Substitutions at the interface of a nanobody with an eL8/eL30/eS12/Gadd45 domain

The target is a ribosomal protein eL8/eL30/eS12/Gadd45 domain-containing protein from Peptostreptococcaceae, and the sequence used may represent a single domain.

Target sequence: MKSSVLTLLGFAAKSGNLVTGEDALVNEIRRNSLRLLIIAQDASDNTKKKLSDKAKSYGVDFYICFSKDEISRAIGKENRAAVGIKNAEFHKRLKELLGGEPYVKDKGI

Starting nanobody sequence: QVQLQESGGGLVQAGGSLRLSCAASERTDSFFLLGWFRQGPGKEREFAAAILWSVNTAYYADSVKGRFTISRDNDKNTVYLQMNSLKPDDTAVYYCAATKREDIDTGLEVSDYDYWGQGTQVTVSS

A model of the two together, with the target as the first chain:
Amino acid sequence: MKSSVLTLLGFAAKSGNLVTGEDALVNEIRRNSLRLLIIAQDASDNTKKKLSDKAKSYGVDFYICFSKDEISRAIGKENRAAVGIKNAEFHKRLKELLGGEPYVKDKGI
Amino acid sequence: QVQLQESGGGLVQAGGSLRLSCAASERTDSFFLLGWFRQGPGKEREFAAAILWSVNTAYYADSVKGRFTISRDNDKNTVYLQMNSLKPDDTAVYYCAATKREDIDTGLEVSDYDYWGQGTQVTVSS
Repeated sequence: MKSSVLTLLGFAAKSGNLVTGEDALVNEIRRNSLRLLIIAQDASDNTKKKLSDKAKSYGVDFYICFSKDEISRAIGKENRAAVGIKNAEFHKRLKELLGGEPYVKDKGI
Repeated sequence: QVQLQESGGGLVQAGGSLRLSCAASERTDSFFLLGWFRQGPGKEREFAAAILWSVNTAYYADSVKGRFTISRDNDKNTVYLQMNSLKPDDTAVYYCAATKREDIDTGLEVSDYDYWGQGTQVTVSS
């Protein structure tokens, strides 16, 4: 499960189906074009809050999982705290591998 | 058991186009990855392009990106490699390759692929 998700993120990156960068991710969320968001567990609290709040507001599935190192190595980049998926097939397959319900945190809890 | 047969190789002028075919002995959607490697003169076999079946998405080596397009015809159990804007450096034996294993590393290495065709020669003259 864990290695399969990271492997699939690597395929998304090399096929041009991965969005990374906090500003780019926020823009895609606002445009209703981001289907899935994965945020590293060791991302800063500001990053986790900003991205998860935005994803929640726009109804984007998101998960807080893996480390920055794991995500970065999987996609062939450095220092990446979050990644996003616009492609429906990757979204469907990643959701299956992640075990179902996306992480959604209610405001104020 | 699994058999892959390439066809469509030949001699072509630089700037030209060629389409390779790989016929599989079973449905192409039974594979995790199905694609193409190539081996130029005096070089190691290197990745060119593949389709990741579970998400119906192709990925390419940087050296061929924008010039090569991989596609498939599930009804004919066939994968194609459309090669445009060919350069002398594209001269190689082209191999169809596949794997059913999902526990592979990157999908870019020869060791990730279990099934191989015999190869078809592509020669690009200047």

The site is largely helical. It joins an N-terminal stretch of the target, including Phe11, Lys14 and Ser15, to a later stretch bearing Glu89, Phe90 and Arg93. All structures and binding changes described here are computed, not measured. Numbering is sequential along each chain and follows no antibody scheme. Each mutant is built on, and compared with, the best nanobody so far, called the template.

The first mutant is V55L+T57I, in CDR2. Binder Val55 rests against target Glu89, Phe90 and Arg93, and binder Thr57 against the same Phe90. The predicted binding call for V55L+T57I is a gain, and it becomes the template. Leu55 touches target Glu89 and Phe90, though not Arg93 in this model, and Ile57 stays on Phe90. More hydrocarbon around the aromatic ring plausibly explains the gain, but the substitutions cannot be credited separately.

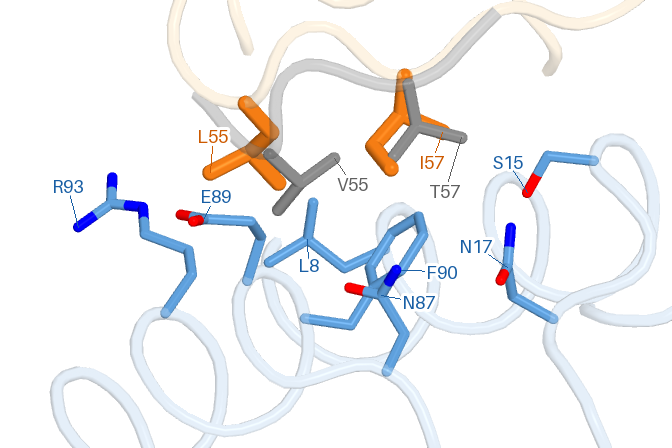
V55L+T57I near target Glu89, Phe90 and Arg93, with old side chains in gray, new ones in orange and target residues in blue. Throughout, dashed lines are the polar contacts of just the one model drawn; a bond that most other predictions lack is treated as absent in the text.

In F32Y+Y59F, one ring acquires a hydroxyl and another loses one. Binder Phe32, in CDR1, contacts target Phe11, while binder Tyr59, in CDR2, lies along target Phe11, Lys14 and Ser15. For binding to the target, the pair is predicted to be harmful. The mutant cannot be placed reliably, so its contacts are unknown. A polar group may be unwelcome at position 32, or the hydroxyl at 59 may be useful.

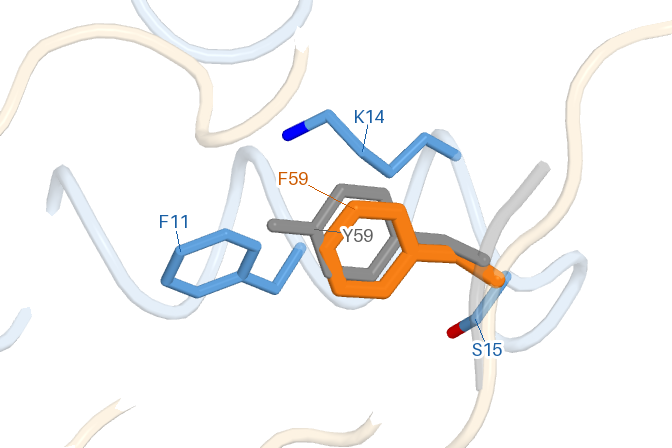
Y59F with target Phe11, Lys14 and Ser15.

L52V+L108W alters binder Leu52, which touches both Phe11 and Phe90 of the target, and CDR3 Leu108, which meets target Lys14. These substitutions are expected to weaken the complex greatly. No dependable binding geometry emerges. Valine may be too short to span the two target rings, or tryptophan too bulky for its place.

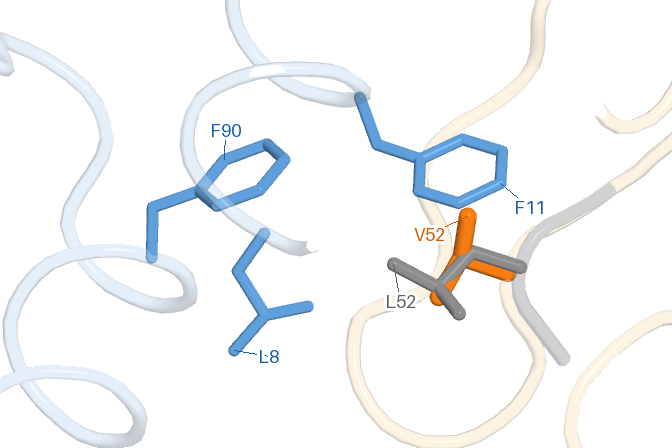
L52V with target Leu8, Phe11 and Phe90.

L33V+L55F shortens binder Leu33, a neighbor of target Phe11, and enlarges binder Leu55, which lies on target Glu89 and Phe90. The computed call is a loss. The mutant's position on the target is uncertain. Both replacements are nonpolar, which suggests that shape matters as well as hydrophobicity at one or both positions.

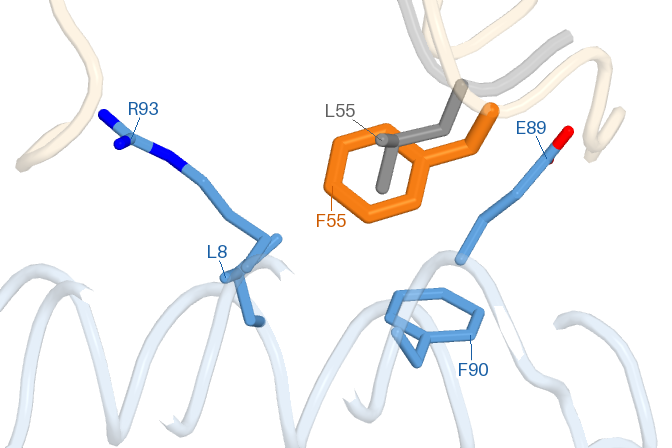
L55F with target Leu8, Glu89, Phe90 and Arg93.

S54R+D103E changes binder Ser54 in CDR2 and Asp103 in CDR3, neither of which touches the target consistently. For binding, the pair is modelled as beneficial, and it becomes the template. Arg54 and Glu103 also lack persistent contacts, and binder Leu52 loses touch with target Phe90. The contacts do not explain this gain.

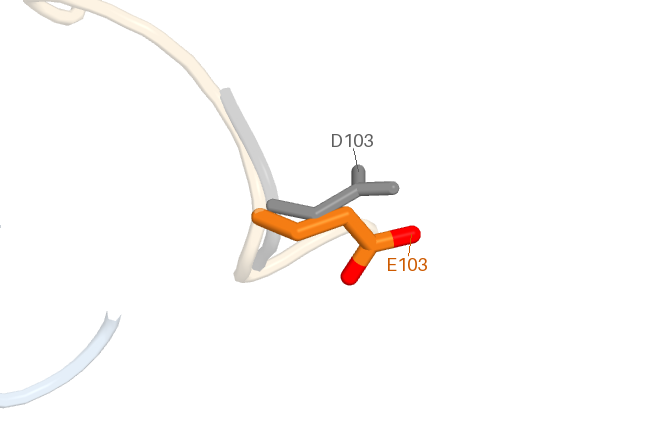
D103E, with no target residue near enough to be drawn.

L108F+D112E places a ring where binder Leu108 meets target Lys14 and lengthens binder Asp112, which has no regular partner on the target. The combination is expected to weaken the complex substantially, and it is not kept. Phe108 stays on target Lys14, and Glu112 makes no lasting contact. Binder Leu52 regains target Phe90, and binder Glu103 reaches target Ser4. Nothing in these contacts accounts for the loss.

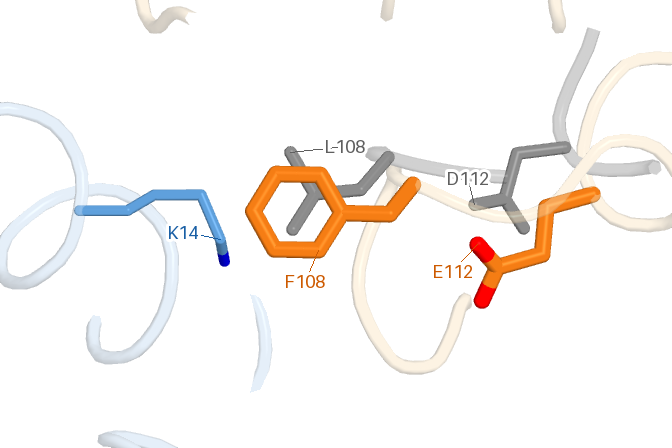
L108F+D112E with target Lys14.

L108F+Y113F again replaces the binder leucine beside target Lys14, and also removes the hydroxyl from binder Tyr113, which has no stable target contact. The predicted call is a large gain, and this mutant becomes the template. Phe108 now touches target Phe11 as well as Lys14, while Phe113 remains out of steady contact. Binder Phe32 adds target Thr7, binder Leu52 recovers target Phe90, and binder Arg54 forms a salt bridge with target Glu96. A ring lying against another ring and a lysine's hydrocarbon stem is chemically reasonable. However, the preceding mutant also carries L108F, so the accompanying substitution evidently matters: D112E may hurt, Y113F may help shape the loop, or both.

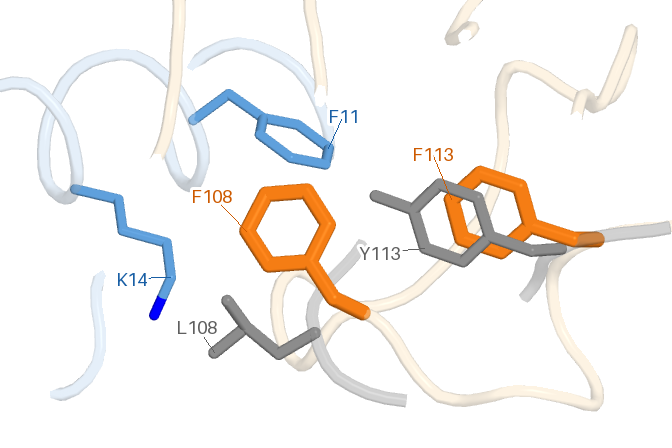
L108F+Y113F with target Phe11 and Lys14.

K100R+V110P affects binder Lys100 and Val110, CDR3 residues without sustained target contacts. For binding, the pair is predicted to be essentially inconsequential, and the template stands. Neither new residue engages the target steadily. The loop appears to tolerate both the conserved positive charge and the stiffer proline backbone.

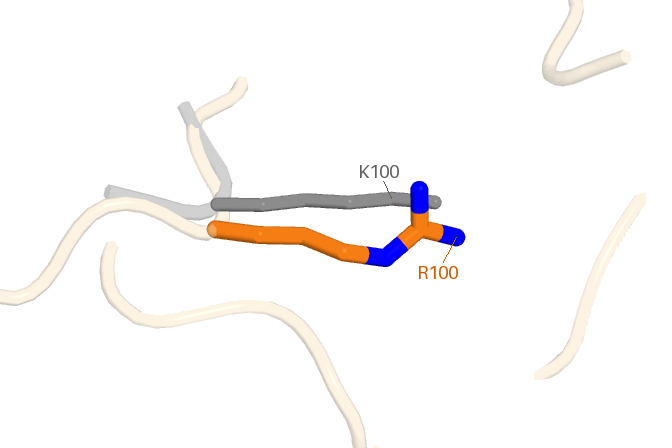
K100R, with no target residue within drawing range.

I57P+E103D replaces binder Ile57, on target Phe90, and binder Glu103, which in the current template lies along target Lys2, Ser3 and Ser4. The pair is expected to weaken the complex markedly. Pro57 still touches target Phe90, but Asp103 meets only target Met1, and the bridge from binder Arg54 to target Glu96 disappears. The shorter acid may fit the target's N terminus less well, and proline may strain the CDR2 backbone.

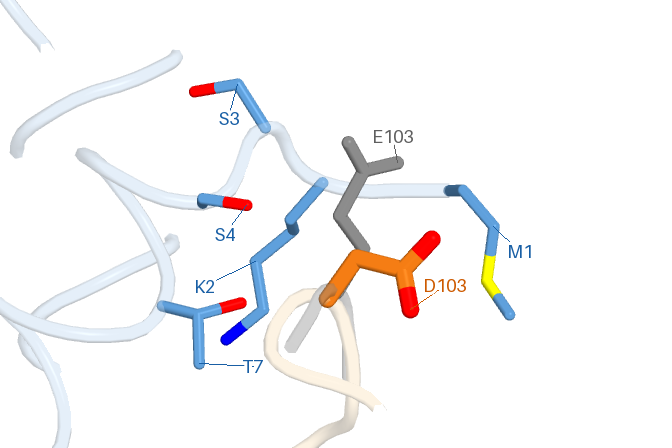
E103D with target Met1, Lys2, Ser3, Ser4 and Thr7.

F32W+I57T enlarges binder Phe32, now seated against target Thr7, Leu8 and Phe11, and returns binder Ile57, on target Phe90, to threonine. The computed call is a large loss. Trp32 retains only target Leu8, and Thr57 merely grazes target Ser15 and Phe90. Binder Arg54 loses target Glu96, binder Glu102 loses its backbone hydrogen bond with target Thr7, and binder Glu103 leaves target Ser3. An oversized ring could be displacing neighboring loops while threonine offers less nonpolar cover.

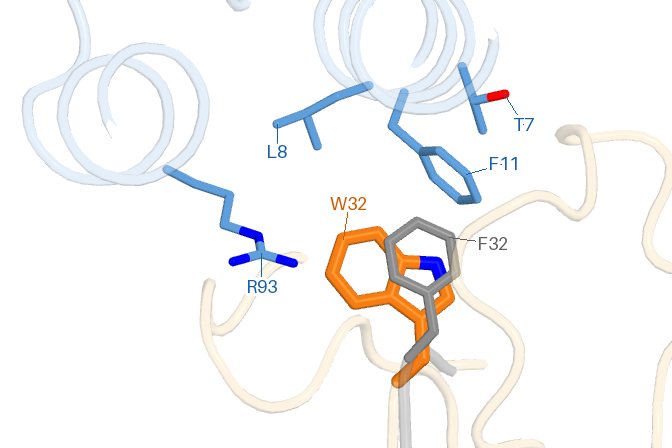
F32W with target Thr7, Leu8, Phe11 and Arg93.

L55S+I104D acts on both stretches of the site. Binder Leu55 here covers target Glu89, Phe90 and Arg93, and binder Ile104 rests on target Phe11 and makes a backbone hydrogen bond with target Thr7. For binding, the pair is predicted to be very harmful. Modelling yields no trustworthy complex. Serine and aspartate probably compensate poorly for the hydrophobic surface removed from beside the target's phenylalanines.

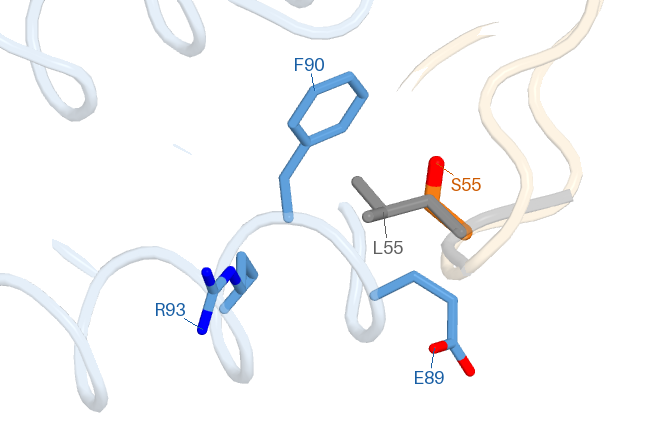
L55S overlaid on the template's pose, with target Glu89, Phe90 and Arg93.

L33I+F108I installs isoleucine at binder Leu33, which touches target Phe11, and at binder Phe108, which touches target Phe11 and Lys14. This is expected to weaken the complex. Both isoleucines reach target Phe11, but position 108 loses target Lys14. The smaller side chain seems unable to cover both partners, although altered branching at 33 may contribute.

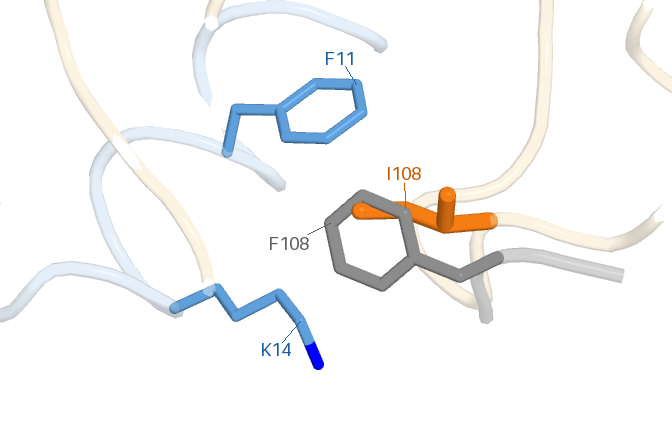
F108I with target Phe11 and Lys14.

D105W+F108M replaces binder Asp105, which only brushes target Phe11, and the binder Phe108 ring on target Phe11 and Lys14. The predicted call is a large loss. Trp105 finds no consistent partner, and Met108 keeps only target Lys14. Binder Phe32 leaves target Thr7, binder Arg54 leaves target Glu96, and binder Tyr59 loses the hydrogen bond it makes in the template to the target Phe11 backbone. Losing the ring at 108 or adding bulk at 105 may shift the whole interface.

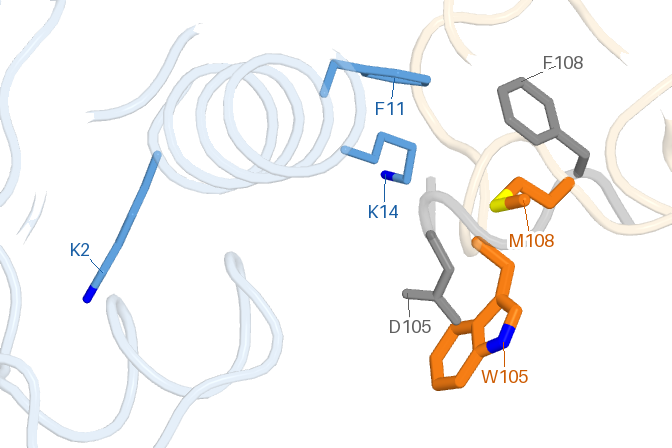
D105W+F108M with target Lys2, Phe11 and Lys14.

I57R+T106S puts a charge at binder Ile57, on target Phe90, and trims a methyl from binder Thr106, on target Gly10 and Phe11. For binding, the pair is modelled as strongly harmful. Arg57 abandons target Phe90, touching target Ser15 and forming a salt bridge with target Glu89. Ser106 keeps both partners and adds target Lys14, while binder Arg54 loses target Glu96. The new ion pair apparently does not repay the lost nonpolar packing.

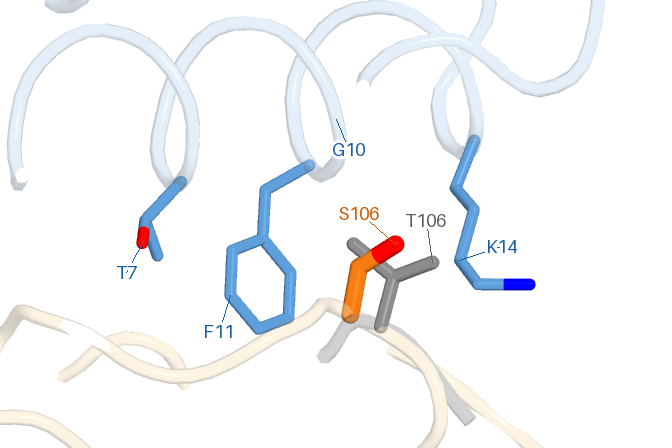
T106S with target Thr7, Gly10, Phe11 and Lys14.

L33E+I57L makes binder Leu33, beside target Phe11, acidic and exchanges binder Ile57, beside target Phe90, for its isomer. The pair is expected to weaken the complex severely. The mutant has no well-defined placement. Burying a carboxylate against an aromatic ring is the likelier cost, but an effect of leucine's different shape cannot be excluded.

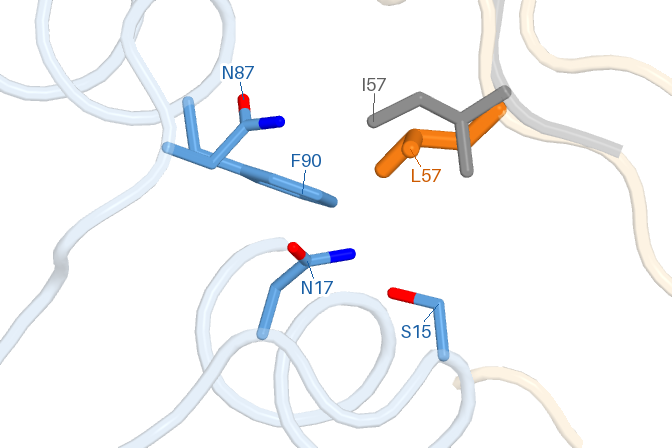
I57L overlaid on the template's pose, with target Ser15, Asn17, Asn87 and Phe90.

D105E+T106S lengthens binder Asp105, in marginal contact with target Phe11, and again trims binder Thr106, on target Gly10 and Phe11. The computed call is no appreciable change, and the template is retained. Glu105 remains marginal, and Ser106 touches target Phe11 and makes a backbone hydrogen bond with target Lys14. The bridge from binder Arg54 to target Glu96 is lost, suggesting that it is dispensable. The tolerance of T106S here also points to I57R as the main liability in their earlier pairing.

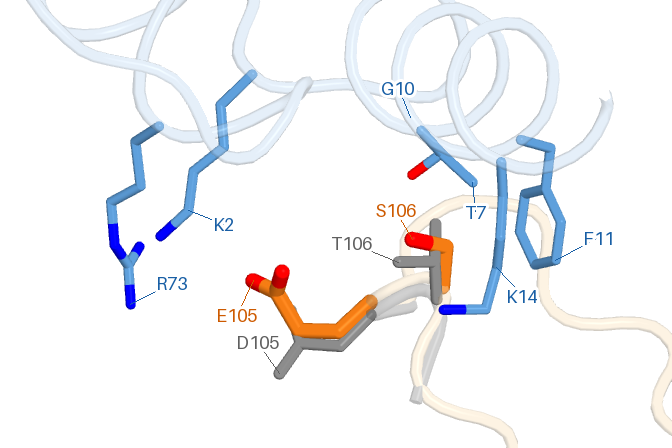
D105E+T106S with target Lys2, Thr7, Gly10, Phe11, Lys14 and Arg73.

The best design overall is S54R+V55L+T57I+D103E+L108F+Y113F. It is predicted to bind far better than the starting nanobody, and its interface is modelled with confidence.

Final nanobody sequence: QVQLQESGGGLVQAGGSLRLSCAASERTDSFFLLGWFRQGPGKEREFAAAILWRLNIAYYADSVKGRFTISRDNDKNTVYLQMNSLKPDDTAVYYCAATKREEIDTGFEVSDFDYWGQGTQVTVSS

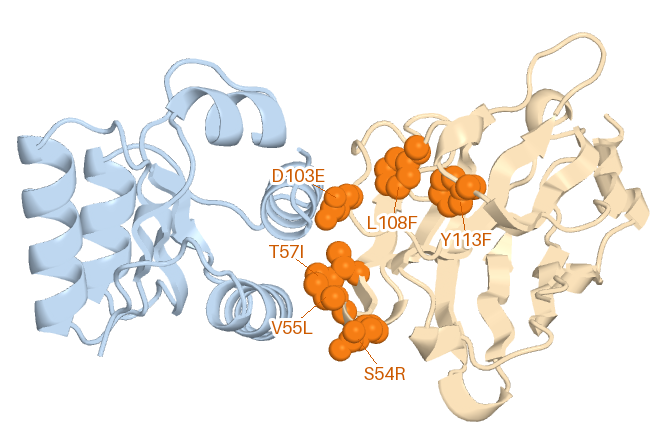
The final complex, with the target in pale blue, the binder in pale orange and side chains that differ from the start as orange spheres.

The predictions favor close hydrophobic packing around target Phe11 and Phe90. Binder Phe32, Leu33, Tyr59, Ile104 and Phe108 surround Phe11, Leu55 and Ile57 cover Phe90, and Leu52 links the two. The preferred side chains are medium-sized aliphatics at 33, 52, 55, 57 and 104, phenylalanine at 32, tyrosine at 59 to hydrogen-bond with the target backbone, and phenylalanine at 108, alongside Phe113, to reach both Phe11 and Lys14 of the target. Binder position 106 appears to accept threonine or serine.

Charged residues are favored around the rim, where binder Glu102 pairs with target Arg93 and binder Glu103 lies along the target's N terminus. Binder Arg54 reaches target Glu96 but also sits near the like-charged Arg93, and its bridge seems optional. The predictions argue against charged or small polar replacements for the aliphatic residues, tryptophan at 32, 105 or 108, shorter side chains at 33 or 52, and proline at 57 or glutamate at 112. Because every mutant carries paired substitutions, these preferences for individual positions remain inferences.